# Side-chain swaps in a minibinder against a plant DRBM protein

The target was a DRBM domain-containing protein from Stephania yunnanensis, or possibly one domain of it. Its site lay mainly along two helices and mixed hydrophobic side chains with basic ones.

Target sequence: MTMDETGVHKNLLQETAHRAGLNLPVYTTVRSSPDHLPVFTSTVELEDLKFNGAPAKTKKQAEKNAAMAAWAALKQRCSRWKVR

Starting 70-residue minibinder: PALSEEEKRERARRIARRIFEEAEGYSIIDLLALAILALEDDEEADEEVFLMILDFLIEAIKAAKAKKKQ

Co-folded model of the target and the binder:
């Protein structure tokens, strides 16, 4: 739950893309709230997939949230598969 | 105590083999998803083991392509 505070998921996505010969993840961040209470939302694109992260108070955290969302969504993609 | 590098490599190789055998025909994204799921299910695996799993999967795909040409 607190695993991505240091940007671990962002680093893992980047390493995965590099090792697999894919384009590096691309982050798009938008500021979407009143000026006195800025909220940033980031989307990370990996190949043809896009993942939207939870809102955050900074661009840096919004990007980390997007990487966490990508990680979680990828995990759910194959959640019925079991390692034996 | 944490797993040694050799123990991590052996664990990663075993997991990658199971993924590759059961995931025939999956894209790199699907293999990534399976590796993430395997990491989350394994209490002794960490980020280093995850990257080793990916390395083994990528190597297995390359080897399979080479066999079809040979």

Initially, binder helix 2 lay against target Trp71, Leu74, Lys75, Arg77 and Cys78. Helix 3 covered target Leu12, Thr16, Arg19 and Ala20, while helix 1 reached target Trp81. All structures and binding outcomes here were computed, and none came from an assay. Each variant was built on the best design so far, called the incumbent.

## Ala33→Ser/Leu37→Asn/Phe50→Tyr

In the starting binder, Ala33 touched target Leu74, Arg77 and Cys78, Leu37 touched target Cys78 and Trp81, and Phe50 lay against target Leu12 and Trp71. Swapping all three was predicted to boost binding greatly, and the variant became the incumbent.

Ser33 hydrogen-bonded to the target backbone at Leu74 and Cys78, and Asn37 did so at Lys75. Tyr50 kept the ring contacts and added a hydrogen bond to target Thr16. Well-placed polar groups probably explained the gain, although no single swap could be credited.

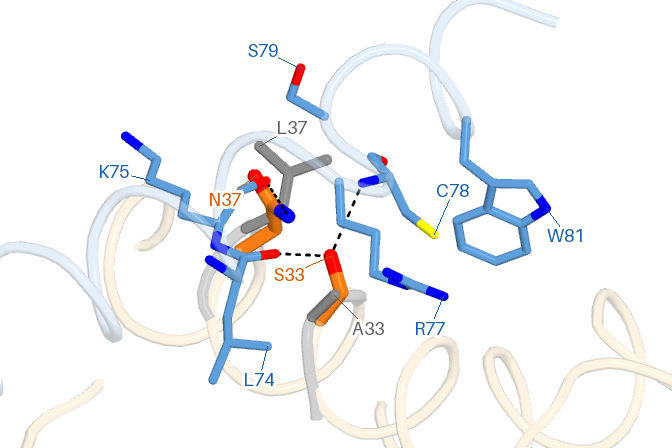
Ala33→Ser/Leu37→Asn near target Leu74, Lys75 and Cys78, with old side chains gray, new ones orange and target residues blue. Only one of the repeated predictions is pictured each time, with dashes for its possible hydrogen bonds; the text goes by what most predictions agree on, which may be fewer bonds.

## Leu54→Val/Ile58→Asn

On binder helix 3, Leu54 rested on target Thr16 and Arg19, and Ile58 on target Ala20. Predicted affinity was essentially unchanged, so the incumbent stayed. Val54 met target Arg19 and Ala20, while Asn58 hydrogen-bonded to the Arg19 backbone, perhaps offsetting the loss of hydrophobic bulk.

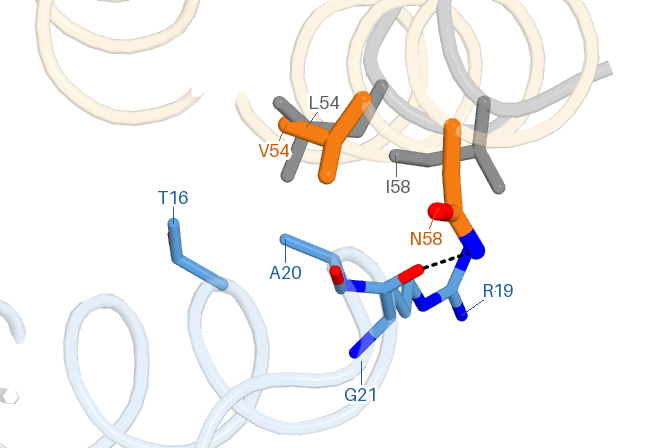
Leu54→Val/Ile58→Asn beside target Thr16, Arg19 and Ala20.

## Glu22→Leu/Asp55→Gly

Binder Glu22 leaned on target Trp81, and Asp55 formed a salt bridge with target Arg19. With both swapped, the modelled interaction got weaker. Leu22 still touched the tryptophan, but Gly55 had no lasting partner. Losing the charge pair was one plausible cause, and glycine also tends to destabilize helices.

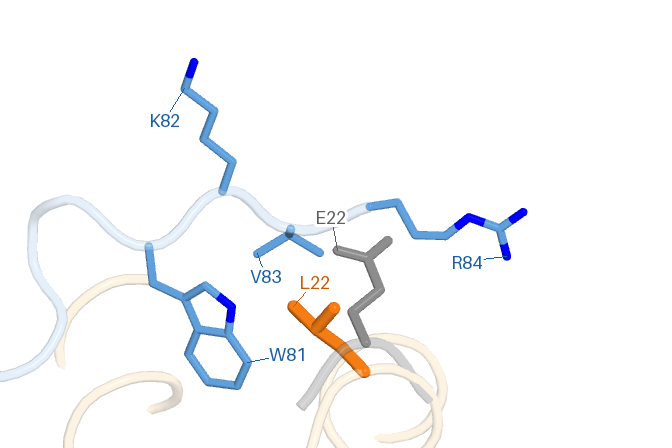
Glu22→Leu near target Trp81, Val83 and Arg84.

## Glu22→Asn/Tyr50→Val

This variant changed binder Glu22, beside target Trp81, and Tyr50, which engaged target Leu12, Thr16 and Trp71. It was expected to reduce affinity sharply. The binder could not be placed reliably, leaving its contacts unknown, but valine has neither the reach nor the hydroxyl to replace tyrosine.

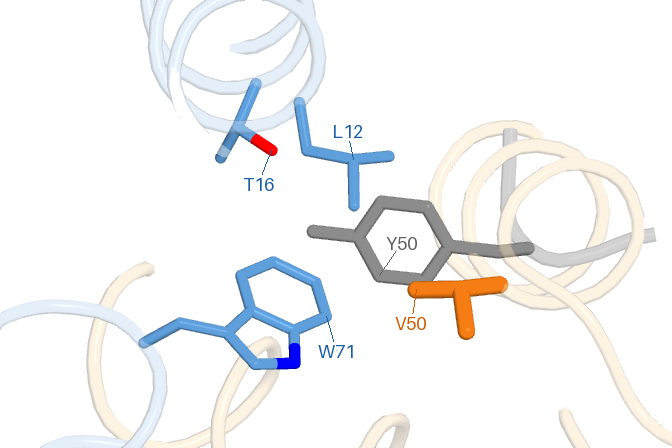
Tyr50→Val among target Leu12, Thr16 and Trp71.

## Leu34→Ile/Glu47→Gln

Binder Leu34, on helix 2, contacted target Cys78 and Trp81, while Glu47, on helix 3, contacted target Leu12. The swaps were expected to enhance affinity, and both were carried forward.

Each new residue kept the same partners, so local contacts did not explain the gain. Elsewhere, binder Arg18 picked up target Val83 and a hydrogen bond to the Arg84 backbone, suggesting a better fit against the target's tail.

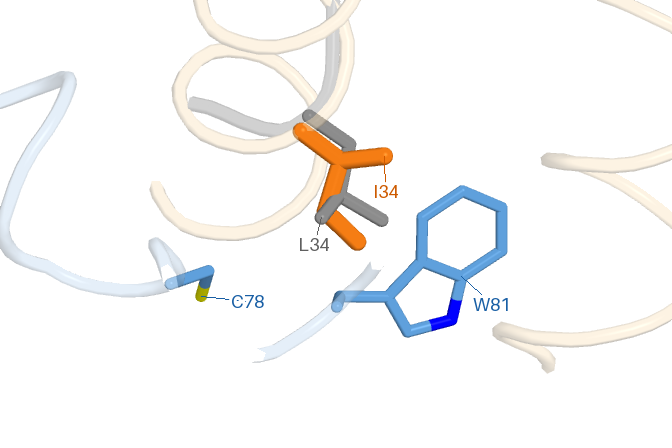
Leu34→Ile beside target Cys78 and Trp81.

## Asp55→Gly/Ile58→Asn

Binder Asp55 paired with target Arg19, and Ile58 covered target Ala20. Replacing both was predicted to diminish binding severely. Gly55 only grazed the arginine, and binder Leu32 lost target Ala20. Asn58 bonded to the target backbone at Arg19, which apparently could not make up for the missing salt bridge.

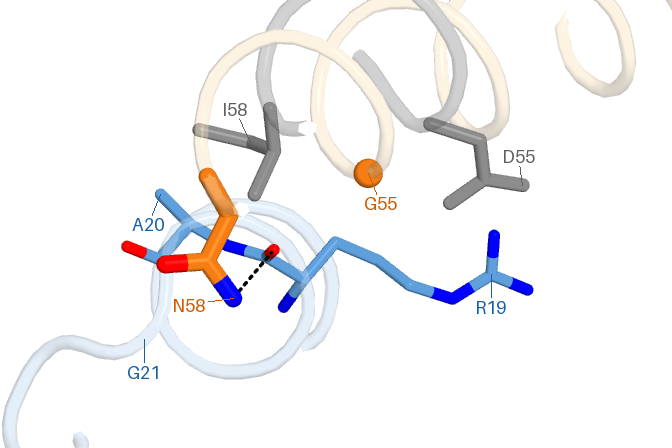
Asp55→Gly/Ile58→Asn near target Arg19, Ala20 and Gly21.

## Glu24→Arg/Ile58→Asn

Glu24 sat in a binder loop without a stable target partner, whereas Ile58 touched target Ala20. The modelled interaction became much weaker. Asn58 bonded to the backbone of target Arg19 but no longer covered Ala20, and binder Arg18 lost its bond to target Arg84. Arg24 made no lasting contact, though added positive charge may have suited this basic site poorly.

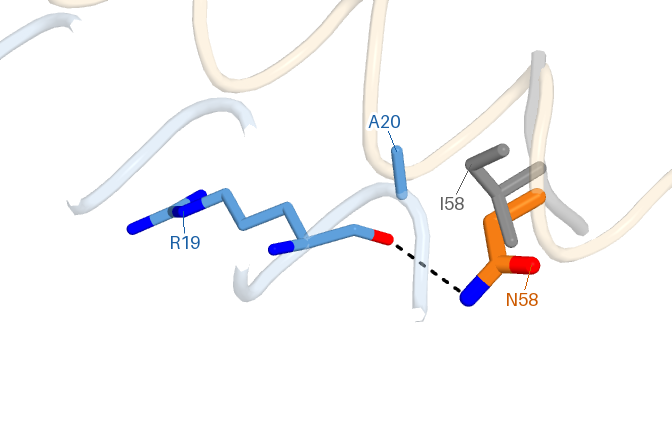
Ile58→Asn beside target Arg19 and Ala20.

## Glu44→Leu/Leu54→Val

Binder loop residue Glu44 had no regular partner, and Leu54 touched target Thr16 and Arg19. Swapping them left predicted binding about level, and neither swap was kept. Leu44 only brushed target Val8, His9, Leu12 and Trp71, probably too lightly to help, while Val54 retained target Arg19.

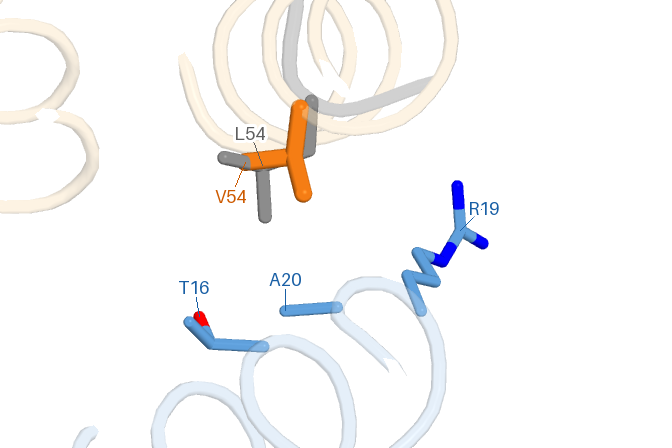
Leu54→Val near target Thr16, Arg19 and Ala20.

## Ile28→Lys/Leu54→Val

Binder Ile28, on helix 2 against target Ala20, was swapped along with Leu54, which met target Thr16 and Arg19. Expected affinity hardly moved, and the incumbent remained. Lys28 touched target Ala20 and Leu22 and bonded to the Ala20 backbone. Losses may have balanced this, since Val54 missed target Thr16 and binder Arg18 left target Val83.

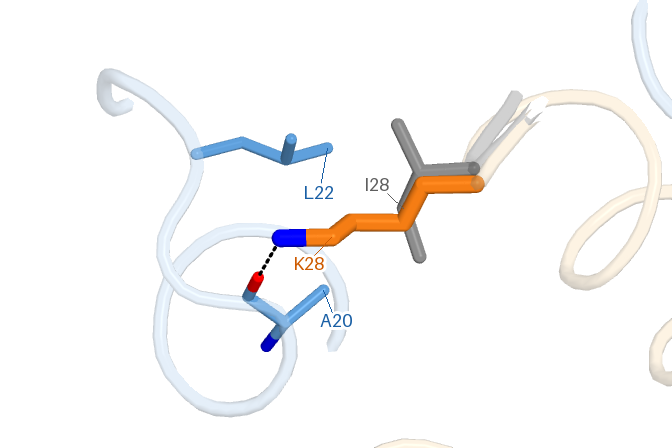
Ile28→Lys beside target Ala20 and Leu22.

## Ser33→Phe/Asn37→Asp

Binder Ser33 and Asn37 hydrogen-bonded to the target backbone at Leu74, Cys78 and Lys75. Their replacement was predicted to diminish binding greatly, and no trustworthy complex emerged. Phenylalanine was probably too large for so close an approach, and aspartate cannot ordinarily donate a hydrogen bond to a backbone carbonyl.

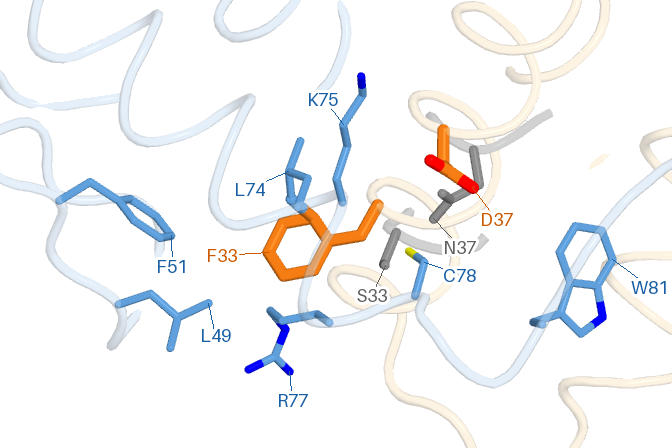
Ser33→Phe/Asn37→Asp near target Leu74, Lys75, Arg77 and Cys78.

## Asp30→Tyr/Leu54→Asn

Binder Asp30 formed a salt bridge with target Arg77 and touched Cys78, while Leu54 lay on target Thr16 and Arg19. The modelled interaction got far weaker, with no dependable binding arrangement. Removing the charge pair, making a hydrophobic position polar, or both could have been responsible.

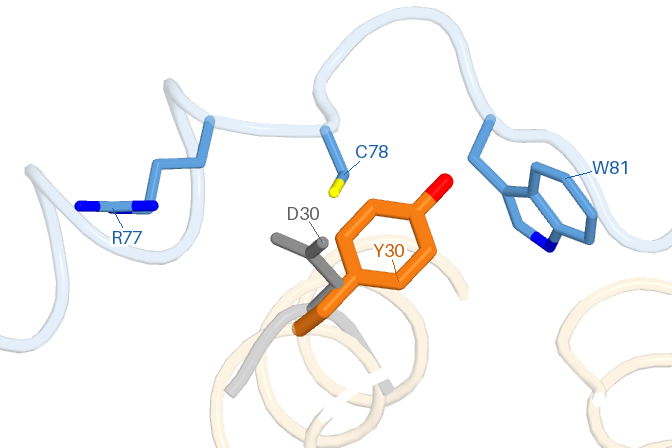
Asp30→Tyr beside target Arg77, Cys78 and Trp81.

## Asp41→Gln/Tyr50→His

Binder Asp41, on helix 2, paired with target Lys82, and Tyr50 spanned target Leu12, Thr16 and Trp71. The variant was expected to reduce affinity substantially.

His50 kept the hydrogen bond to target Thr16 and contact with Trp71 but lost Leu12. Gln41 traded the salt bridge for backbone bonds to target Trp81 and Val83, and binder Glu40 lost its bond to target Trp71. The new hydrogen bonds apparently could not replace the lost packing and charge pairing.

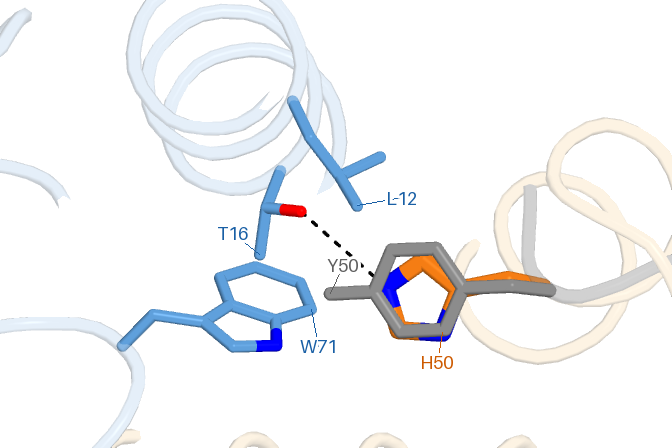
Tyr50→His among target Leu12, Thr16 and Trp71.

## Ile15→Val/Leu54→Val/Lys67→Ala

Binder Ile15 touched target Val83, Leu54 touched target Thr16 and Arg19, and Lys67 had no persistent contact. Shortening all three made little difference to predicted binding, so the incumbent stood. Val15 lost its partner, but binder Glu22 gained a possibly compensating salt bridge with target Arg84.

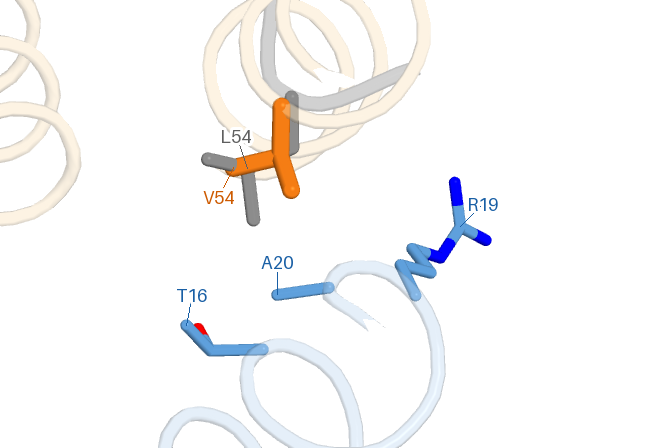
Leu54→Val with target Thr16, Arg19 and Ala20.

## Leu39→Tyr/Leu54→Val

Binder Leu39, on helix 2, lay against target Trp71, and Leu54 against target Thr16 and Arg19. The modelled interaction got stronger, and both swaps entered the incumbent.

Tyr39 stayed on target Trp71, Val54 kept target Arg19, and binder Leu51 gained target Glu15. Because the last two features had also appeared in neutral variants, an aromatic ring against the tryptophan was the likelier contributor, although Tyr39 was never tried alone.

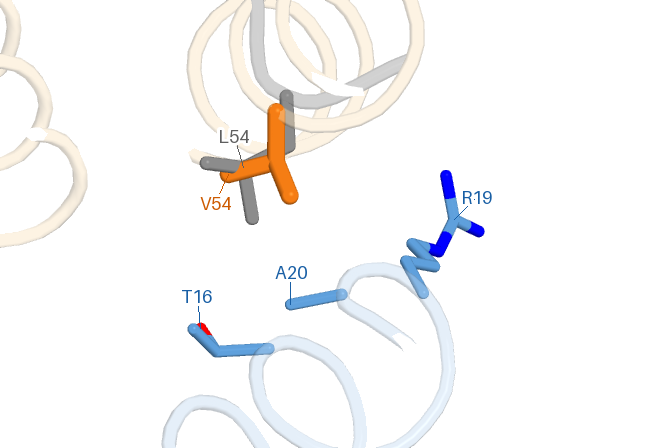
Leu54→Val alongside target Thr16, Arg19 and Ala20.

## Glu22→Leu/Ile58→Asn

Binder Glu22 contacted target Trp81, and Ile58 target Ala20. Together the swaps were predicted to diminish binding. Both contacts survived, and Asn58 bonded to the backbone of target Arg19. However, binder Ala23 lost target Trp81 and binder Ile34 lost target Cys78, suggesting a looser fit in that region.

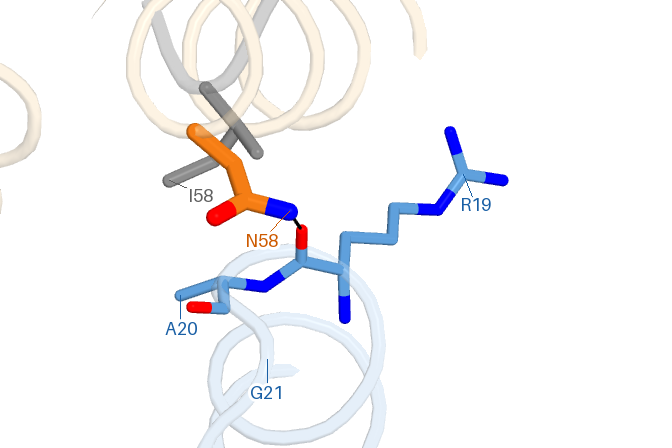
Ile58→Asn near target Arg19, Ala20 and Gly21.

## Glu10→Arg/Glu22→Leu

On binder helix 1, Glu10 had no consistent partner and Glu22 touched target Trp81. Swapping them was expected to reduce affinity. Arg10 remained unengaged, and Leu22 kept the tryptophan while binder Ala23 lost it. Removing two acids and adding a base may have lessened attraction to the basic site.

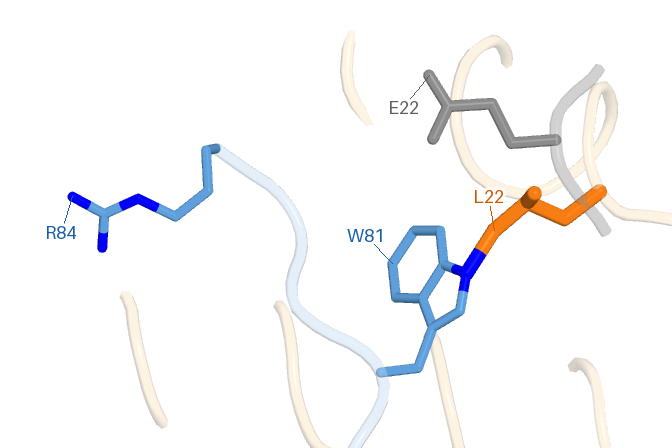
Glu22→Leu beside target Trp81 and Arg84.

## Glu22→Leu/Glu44→Leu

Leucines replaced binder Glu22, next to target Trp81, and Glu44, which lacked a stable partner. Predicted affinity stayed about the same, and the incumbent was retained. Leu22 held the tryptophan, binder Ala23 and Tyr26 lost it, and Leu44 found no lasting contact. The contacts did not explain why this pairing was tolerated.

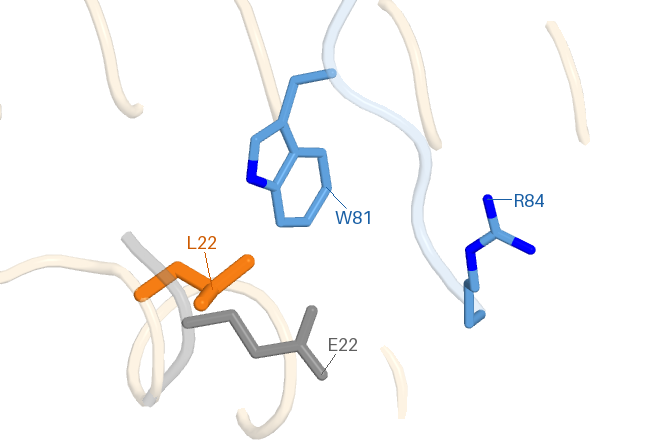
Glu22→Leu near target Trp81 and Arg84.

## The final design and what the predictions favored

The best design carried Ala33→Ser/Leu34→Ile/Leu37→Asn/Leu39→Tyr/Glu47→Gln/Phe50→Tyr/Leu54→Val. Its interface was modelled with confidence, and its predicted binding was far stronger than at the start.

Final sequence: PALSEEEKRERARRIARRIFEEAEGYSIIDLLSIAINAYEDDEEADQEVYLMIVDFLIEAIKAAKAKKKQ

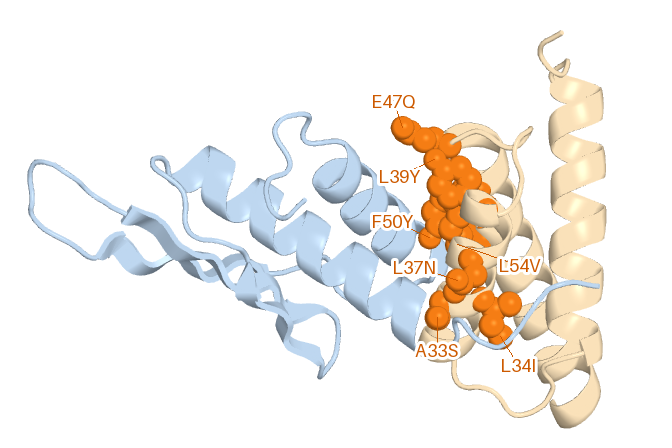
The final complex, with the target pale blue, the binder pale orange and side chains that differ from the start as orange spheres.

The predictions favored compact hydrogen-bond donors at binder positions 33 and 37, facing the target backbone from Leu74 to Cys78. They also favored tyrosine at 50, joining target Leu12, Thr16 and Trp71, and probably an aromatic ring at 39. Binder acids at 30, 40, 41 and 55 paired with target Arg77, Lys75, Lys82 and Arg19, respectively. Hydrophobic binder residues at 19, 32, 34, 36, 51 and 58 supplied much of the packing, and position 54 accepted leucine or valine.

Because swaps always came in groups, the warnings were less certain for any single position. The predictions disfavored variants that combined bulk at 33 with an acid at 37, shrank Tyr50, or removed the acids at 30, 41 or 55. Replacing binder Glu22 or putting asparagine at 58 was neutral at best. Overall, the models favored adding hydrogen bonds while keeping the salt bridges and aromatic packing intact.